# Nanobody variants against an ATP-binding cassette domain

An arginine on a helix of the target, close to a short strand and a largely nonpolar loop, is the landmark of this binding site. The target is an ATP-binding cassette domain-containing protein from Actinomycetes, and the binder is a 118-residue nanobody. All structures and binding outcomes here are computed, not measured.

Target sequence: MTRGTAPLLAEISANIPAGFCTAVIGASGAGKSTLLRLLNRLAEPTTGRIMLDGVPLADMDVLALRRRVGLVAQTPVLLTGRVLEEVRVGRQGLSEAKVAELLGRVGLGPKFIARATGELSGGEVQRVCLARALAVEPETLLLDEPTSALDSASAEIIGALVNDFVREGGSVVLVSHDHGLIDSVAAQVLLLEDGRLVACARPGGIDTDSTFRSQSKPSAMSRSGCGLTR

Starting nanobody: EVQLVESGGGLVQPGGSLTLSCAASGFTFSANGEAWYRQAPGKKRELVAGIFYEGKTNYMDSVKGRFTISRDNAKNSVYLQMNSLRAEDTAVYYCAAVEGLGGGIAYWGQGTLVTVSS

The two are predicted to dock like this:
């Protein structure tokens, strides 16, 4: 993954390793959604740079980047009138069987393909839009509060999807307030405060003194870097 | 700063035509989703037309066959050709950029008024 510095984010240097889930936490207004938008170039950094696999994002075709790095917004919008068409928006050649499979990955039954999108609940909209993002087979998912509108059973399905995506070789950057989700999926946690990276820890390390003992030996959760080495 | 600027609105007689333009500055349009919305007086904002990945287009039923959305990536612009205009097409038209395939609306334009009247 990349590290960088952004105008609404200051002096952030972080390494987001490929093949893992990295959670980003912090208070509202700490810059979490801005970070996600920088990672797929919906926003541009004023200073610094962001690298993907050693290539600056600024040197990449932005359309190709956004297929490789898929952002799933907290409040996604529907683009069509039917669920089948919605999942196919980015990949028109998908069979109905493949669409049903994608819907199953997000916890929706195969009969959903026949539904009008106007009939969906907020949680169902969010999951259909996640299936839409998955349909183009991204390498990386950027998830912005993906369980905030969901009950606990639906949130567990999203956690399982994240774990499966990572097991299949994908990368995830997750913004969430759901500590249970973070504990179940994240390999590392980045804490943002006032646009700055103020801590980097393993999941649960913020709540556990003995676990955090190994983190106090590196510079104090340095704003200049973050790793899972130890 | 990111801006979407609409132009091309105005007064037109029923059966007439207009072309709306939306130019972006401060970022490059996403091929994943650019759209036109409209809001008639006293009504909620509604999707009119969208253009998505690989140039796929969608239209609301009431405008299908009369309106055409297109995009010019070299000019960082999206267009709405409106033909056979009717009184019910009177509204403020907004350009919108979608945050990608899993996204919401990243940016809205300021709107341009279209009035269809004799």
């Amino acid at each position: 993954m990349t590290r960088g510095t952004a105008p609404l984010l200051a002096e952030i240097s972080a390494n987001i390793p490929a093949g893992f889930c990295t959670a980003v936490i912090g208070a509202s207004g700490a810059g979490k959604s801005t970070l996600l938008r920088l990672l797929n170039r919906l926003a541009e950094p004023t200073t610094g740079r962001i690298m993907l696999d050693g290539v600056p994002l600024a040197d990449m075709d932005v359309l190709a980047l956004r297929r490789r790095v898929g952002l799933v917004a907290q409040t996604p919008v529907l683009l069509t009138g039917r669920v089948l068409e919605e999942v196919r928006v980015g990949r028109q050649g998908l069979s109905e069987a493949k669409v049903a499979e994608l819907l199953g990955r997000v916890g929706l039954g195969p009969k959903f393909i026949a539904r009008a999108t106007g009939e969906l609940s907020g949680g169902e909209v969010q999951r259909v839009c996640l299936a839409r993002a998955l349909a183009v087979e991204p390498e990386t998912l950027l998830l912005d509060e993906p369980t905030s509108a969901l009950d606990s059973a639906s949130a567990e399905i999203i956690g399982a999807l994240v774990n499966d995506f990572v097991r299949e070789g994908g990368s995830v950057v997750l913004v969430s307030h759901d500590h249970g989700l973070i504990d179940s999926v994240a390999a590392q946690v980045l804490l943002l405060e006032d646009g700055r990276l103020v801590a980097c820890a393993r999941p649960g390390g913020i709540d556990t003194d003995s676990t955090f003992r190994s983190q106090s030996k590196p510079s104090a959760m340095s704003r200049s870097g973050c790793g899972l080495t130890r | 700063e990111v801006q979407l600027v609409e132009s091309g609105g105005g007064l037109v007689q029923p059966g007439g035509s207009l072309t709306l333009s939306c130019a972006a500055s401060g970022f490059t349009f996403s091929a994943n989703g650019e759209a036109w919305y409209r809001q008639a007086p006293g009504k909620k904002r509604e999707l009119v037309a969208g253009i998505f990945y690989e140039g796929k287009t969608n239209y609301m039923d009431s405008v299908k066959g009369r309106f055409t959305i297109s995009r010019d990536n070299a000019k960082n612009s999206v267009y709405l050709q409106m033909n056979s205009l009717r009184a019910e097409d009177t509204a403020v038209y907004y350009c919108a950029a979608v945050e990608g395939l899993g996204g919401g609306i990243a940016y809205w334009g300021q709107g341009t008024l279209v009035t269809v009247s004799s």

Numbering runs sequentially along each chain, without an antibody scheme. The landmark arginine is target R132, the strand holds target L71 and V72, and the loop carries target A73, V77 and L79. The nanobody's CDR3 lies along this surface, while CDR1 meets the helix bearing target R66 and CDR2 reaches target L79, V89 and Q92. Each mutant is made from and compared with the current lead, initially the starting nanobody.

## Mutant 1: Y53N and G102I

Predicted engagement of the target wanes with Y53N and G102I. In the current lead, binder Y53 rests against target R67 and hydrogen-bonds to it, while binder G102 pairs its backbone with that of target A73. The mutant cannot be placed reliably, so its contacts are unknown. Losing the aromatic ring or crowding the loop with a branched side chain could each be responsible. Neither substitution is kept.

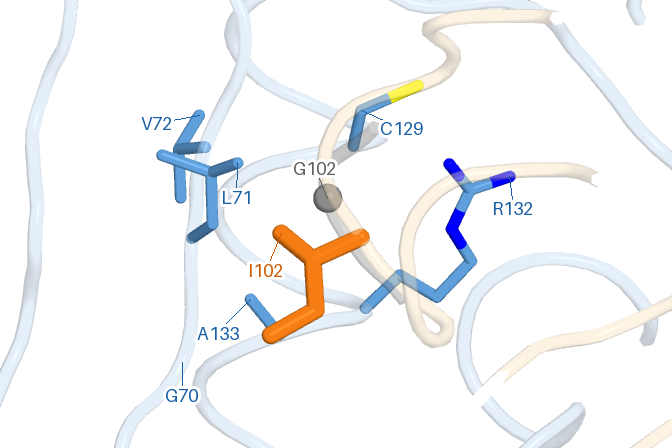
G102I, laid onto the earlier design's pose near target L71, V72 and R132, with the old side chain gray, the new one orange and target residues blue. Here and below, any dashes link polar atoms that lie close in one sampled model; only those that persist from model to model count as bonds in the text.

## Mutant 2: F52T and G102F

For F52T with G102F, predicted affinity is about flat. Binder F52 lies against target L79 and V89, whereas threonine only grazes L79. The new binder F102 gives up the backbone bond to target A73, but meets target R66, G70, A133 and V136 and makes a backbone hydrogen bond to R132. A gain at one position may offset a loss at the other. The current lead stays.

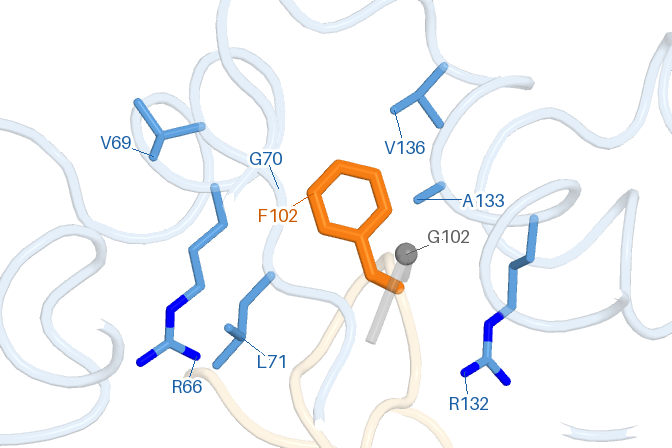
G102F among target R66, G70, R132, A133 and V136, with the old binder laid onto the new pose.

## Mutant 3: G100E and G103S

Taken as a pair, G100E and G103S appear to favor binding in the model. Binder G100 has no stable contact, and glutamate there brushes target L79, V89 and R132. Binder S103 sits against target L71 and bonds to its backbone, replacing glycine's backbone bond to target V77. A negative charge may suit the neighborhood of target R132, although no salt bridge is seen and neither substitution is tested alone. Both are carried forward.

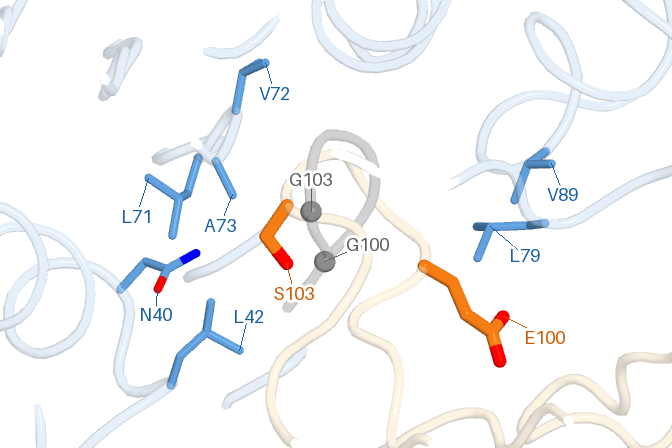
G103S and G100E with target L42, L71, A73, L79 and V89.

## Mutant 4: E99Q and G104D

The binder receives E99Q and G104D, and the predicted outcome is a large decline in binding. In the current lead, binder E99 leans on target L42 and R66, and binder G104 lightly contacts target V77 and R132. No dependable pose emerges for the mutant. Removing a charge near target R66 may hurt, as may pushing a carboxylate toward nonpolar surface. Both substitutions are dropped.

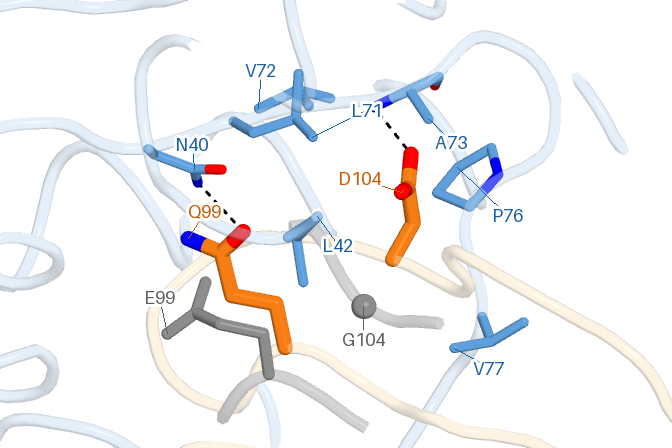
E99Q and G104D with target L42, L71, A73 and V77.

## Mutant 5: K56R and G102Y

Modelled engagement falls sharply with K56R and G102Y. Beforehand, binder K56 hydrogen-bonds to target Q92, and binder G102 skims target L71, V72, C129, R132 and A133. The mutant's placement is too uncertain to read. Tyrosine may fit poorly here, but bulk alone is an incomplete explanation, since phenylalanine is tolerated in the different background of mutant 2. The current lead is unchanged.

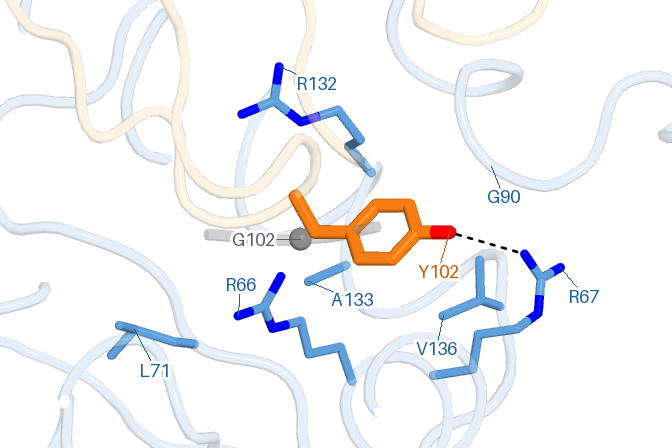
G102Y with target R66, R67, L71, R132 and V136.

## Mutant 6: S103G and I105V

For S103G with I105V, predicted affinity is up. Restoring binder G103 moves its backbone bond from target L71 back to V77. Binder V105 keeps isoleucine's contact with target V77 and adds a backbone hydrogen bond to target R37, while binder L101 gains one to target R132. The smaller residues may let CDR3 settle more comfortably. This becomes the current lead, differing from the start by G100E and I105V.

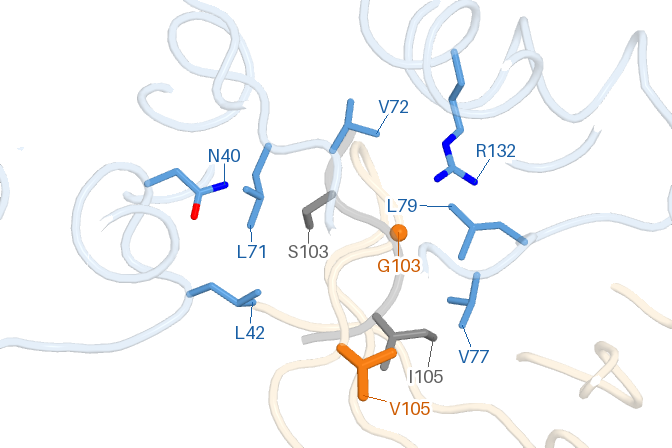
S103G and I105V with target L42, L71, V77 and R132.

## Mutant 7: G103Q and V105L

Taken together, G103Q and V105L are predicted to disfavor binding strongly. Binder Q103 trades the backbone pairing with target V77 for contacts with target G70, L71, V72 and A133 and a backbone bond to R132. Binder L105 leaves target V77 for R37, L42, L71 and A73. Backbone bonds from binder L101 to target R132 and from binder A106 to target R37 disappear, suggesting that the added packing comes at the expense of the loop's fit. Neither substitution is retained.

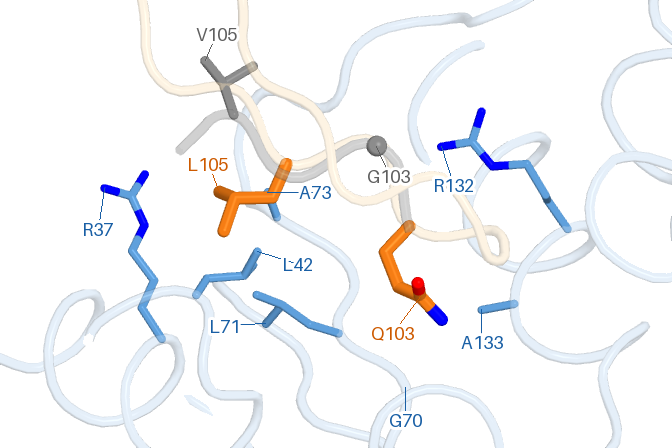
G103Q and V105L with target R37, L42, L71, A73 and R132.

## Mutant 8: F52M and G103M

F52M and G103M are introduced, and the computed result is a decline in binding. Binder F52 covers target L79, but methionine finds no lasting partner. Binder M103 lies against target L42, L71 and A73, and its backbone bond switches from target V77 to L71. Serine makes the same switch in the improved mutant 3, so the switch alone is unlikely to explain the result. Lost packing on target L79, from binder L47 as well as F52, may matter more. The current lead stands.

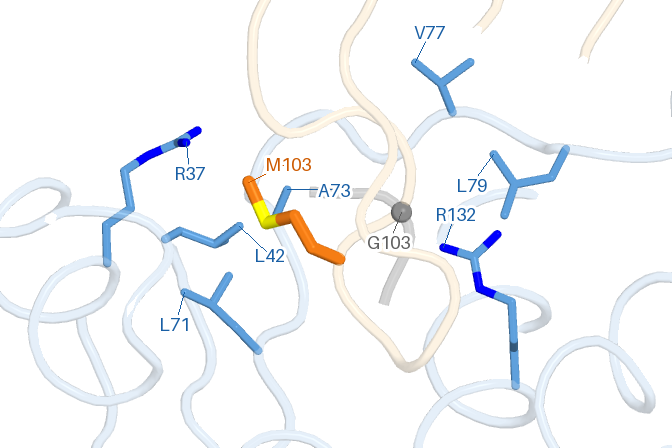
G103M with target L42, L71, A73 and V77.

## Mutant 9: E100Y and G102K

Engagement by the E100Y, G102K variant is predicted to drop steeply. In the current lead, binder E100 just reaches target L79 and V89, and binder G102 has a backbone hydrogen bond to target R132. Modelling yields no trustworthy arrangement for the mutant. Removing an acid and adding a base is plausibly unfavorable near target R66 and R132, though size could also contribute. Both substitutions are discarded.

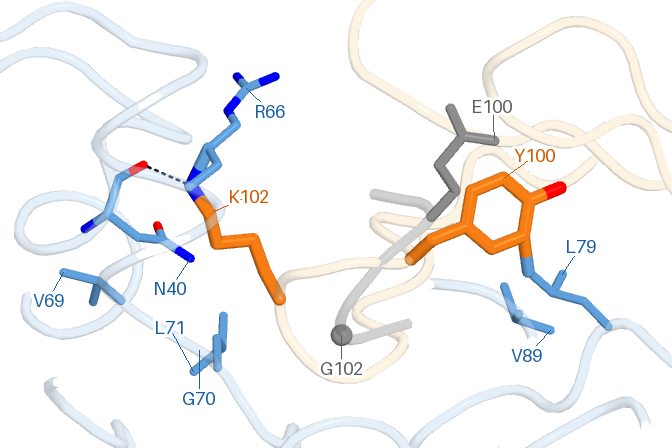
G102K and E100Y with target R66, L71, L79 and V89.

## Mutant 10: N58G and G104L

For N58G with G104L, expected affinity goes up. Binder G104 only grazes target L42, whereas leucine spreads across target R37, L42, L71 and A73, a patch suited to an aliphatic side chain. Binder G58 loses asparagine's hydrogen bond to the target L79 backbone, but binder L47 now reaches target L78, and binder F52 adds target T80 and V89.

The extra packing seems to outweigh the loss of backbone bonds from CDR3 to target R37 and R132, though the credit cannot be divided between the substitutions. Both enter the current lead.

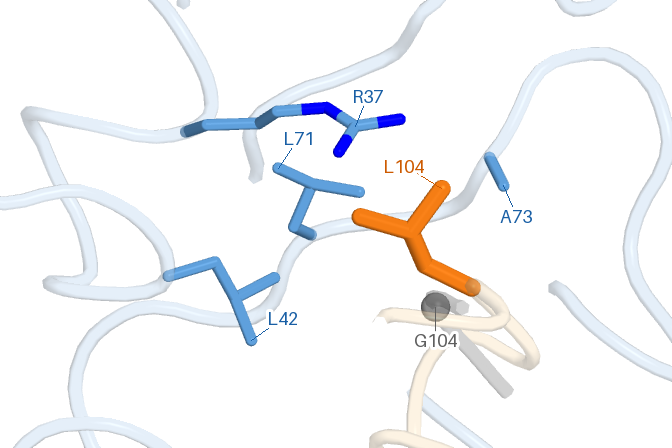
G104L with target R37, L42, L71 and A73.

## Mutant 11: N32Y and K56N

In combination, N32Y and K56N appear roughly neutral for predicted binding. Binder N32 hydrogen-bonds to target R66, while tyrosine makes only glancing contact with target L42 and R66. Binder N56 stays against target Q92, as lysine does, and adds a hydrogen bond to the backbone of target V89. The polar loss and gain may cancel. Neither substitution is carried forward.

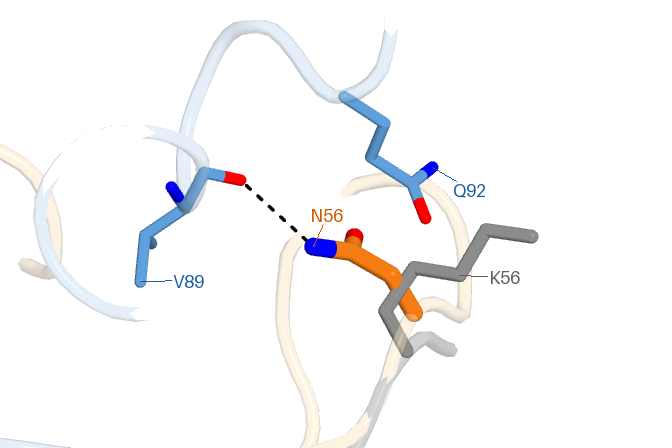
K56N with target V89 and Q92.

## Mutant 12: F52Y and G102I

The binder takes F52Y and G102I, and modelled binding declines greatly. Binder Y52 keeps target L79 and bonds to its backbone, but loses target T80 and V89. Binder I102 touches target L42 instead of pairing with the target A73 backbone. The pose shifts: binder E99 gains a salt bridge to target R66, while binder K64 loses one to target E85. G102I also features in the decline of mutant 1, which casts suspicion on it without isolating it. The current lead remains.

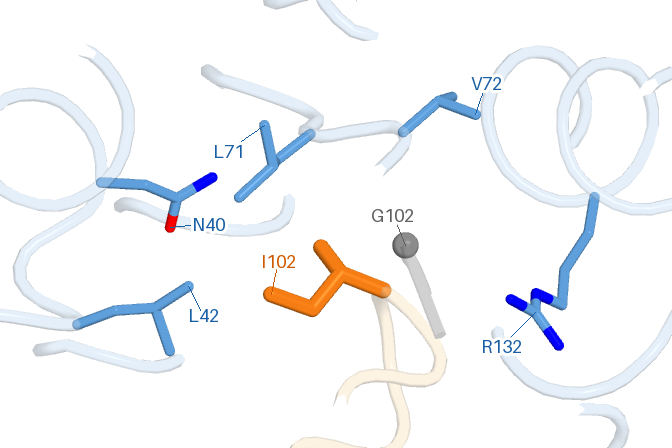
G102I with target N40, L42, L71, V72 and R132.

## Mutant 13: G50N and L101Q

Computed engagement weakens greatly with G50N and L101Q. Binder N50 makes fuller contact with target L79 than glycine does. Binder Q101 preserves the backbone bond to target R132 but loses leucine's packing against target R67 and V136. A polar amide is probably a poor replacement on that surface. However, binder L47, K64 and V98 also lose contacts, so disturbance from N50 is possible too. Neither substitution is adopted.

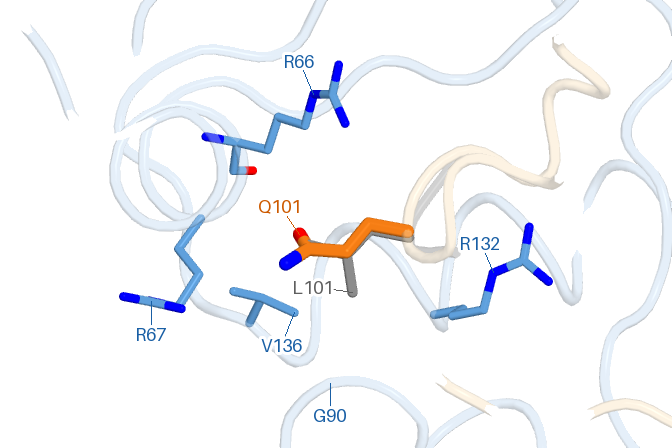
L101Q with target R66, R67, R132 and V136.

## Mutant 14: V98S and L104G

For V98S with L104G, predicted affinity is far down. In the current lead, binder V98 sits on target V77 and L79, and binder L104 covers the patch around target L42 and L71. The mutant has no reliable bound structure. Both substitutions strip nonpolar surface from CDR3, a likely cause that agrees with mutant 10. Both are left out.

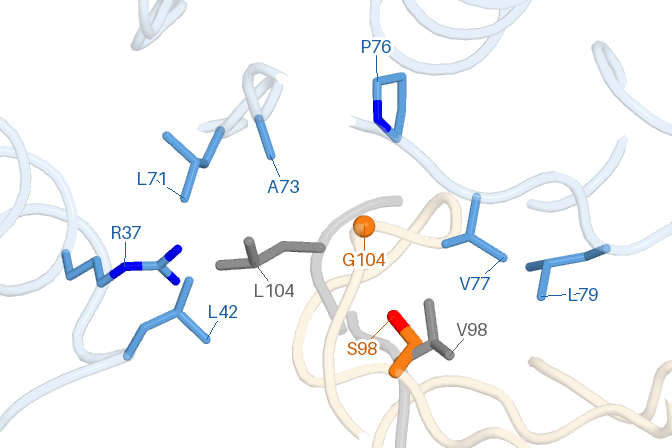
L104G and V98S with target R37, L42, L71, V77 and L79.

## The best design and what the target favors

Mutant 10 is the best of the series. It carries N58G, G100E, G104L and I105V, has a confidently modelled interface, and is predicted to bind far better than the start.

Final nanobody: EVQLVESGGGLVQPGGSLTLSCAASGFTFSANGEAWYRQAPGKKRELVAGIFYEGKTGYMDSVKGRFTISRDNAKNSVYLQMNSLRAEDTAVYYCAAVEELGGLVAYWGQGTLVTVSS

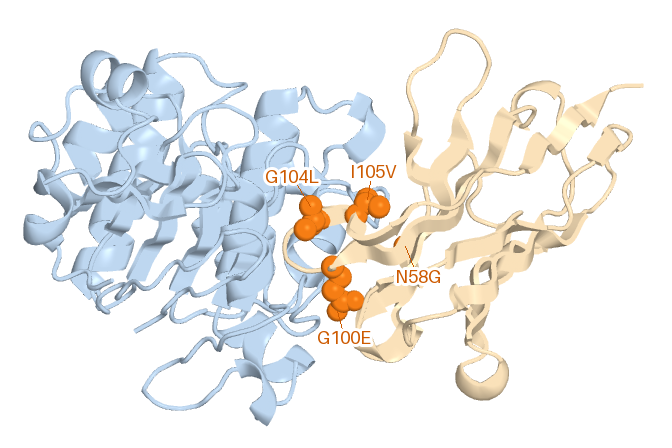
The whole final complex, with the target pale blue, the binder pale orange and side chains that differ from the start as orange spheres.

The predictions favor a CDR3 that combines nonpolar side chains with close backbone contact. Binder L101 meets target R67 and V136, binder L104 covers target L42 and L71, and binder V98 and V105 rest on target V77. Between the leucines, binder G102 and G103 pair with the backbones of target A73 and V77. Binder E100 and L101 make backbone bonds to target R132, and the acids at binder positions 99 and 100 plausibly suit this arginine-rich site.

Outside CDR3, the favored design places binder Y37, L47 and F52 along the target loop from V77 to T80. Salt bridges join binder D61 to target R82 and binder K64 to target E85.

Because substitutions come in pairs, the cautions are inferences. The predictions argue against polar replacements at binder positions 98, 101 and 104, against making CDR3 more positive, and against long side chains at 103. They also favor keeping phenylalanine at 52 and glycine at 102, since no mutant that replaces either improves on its lead.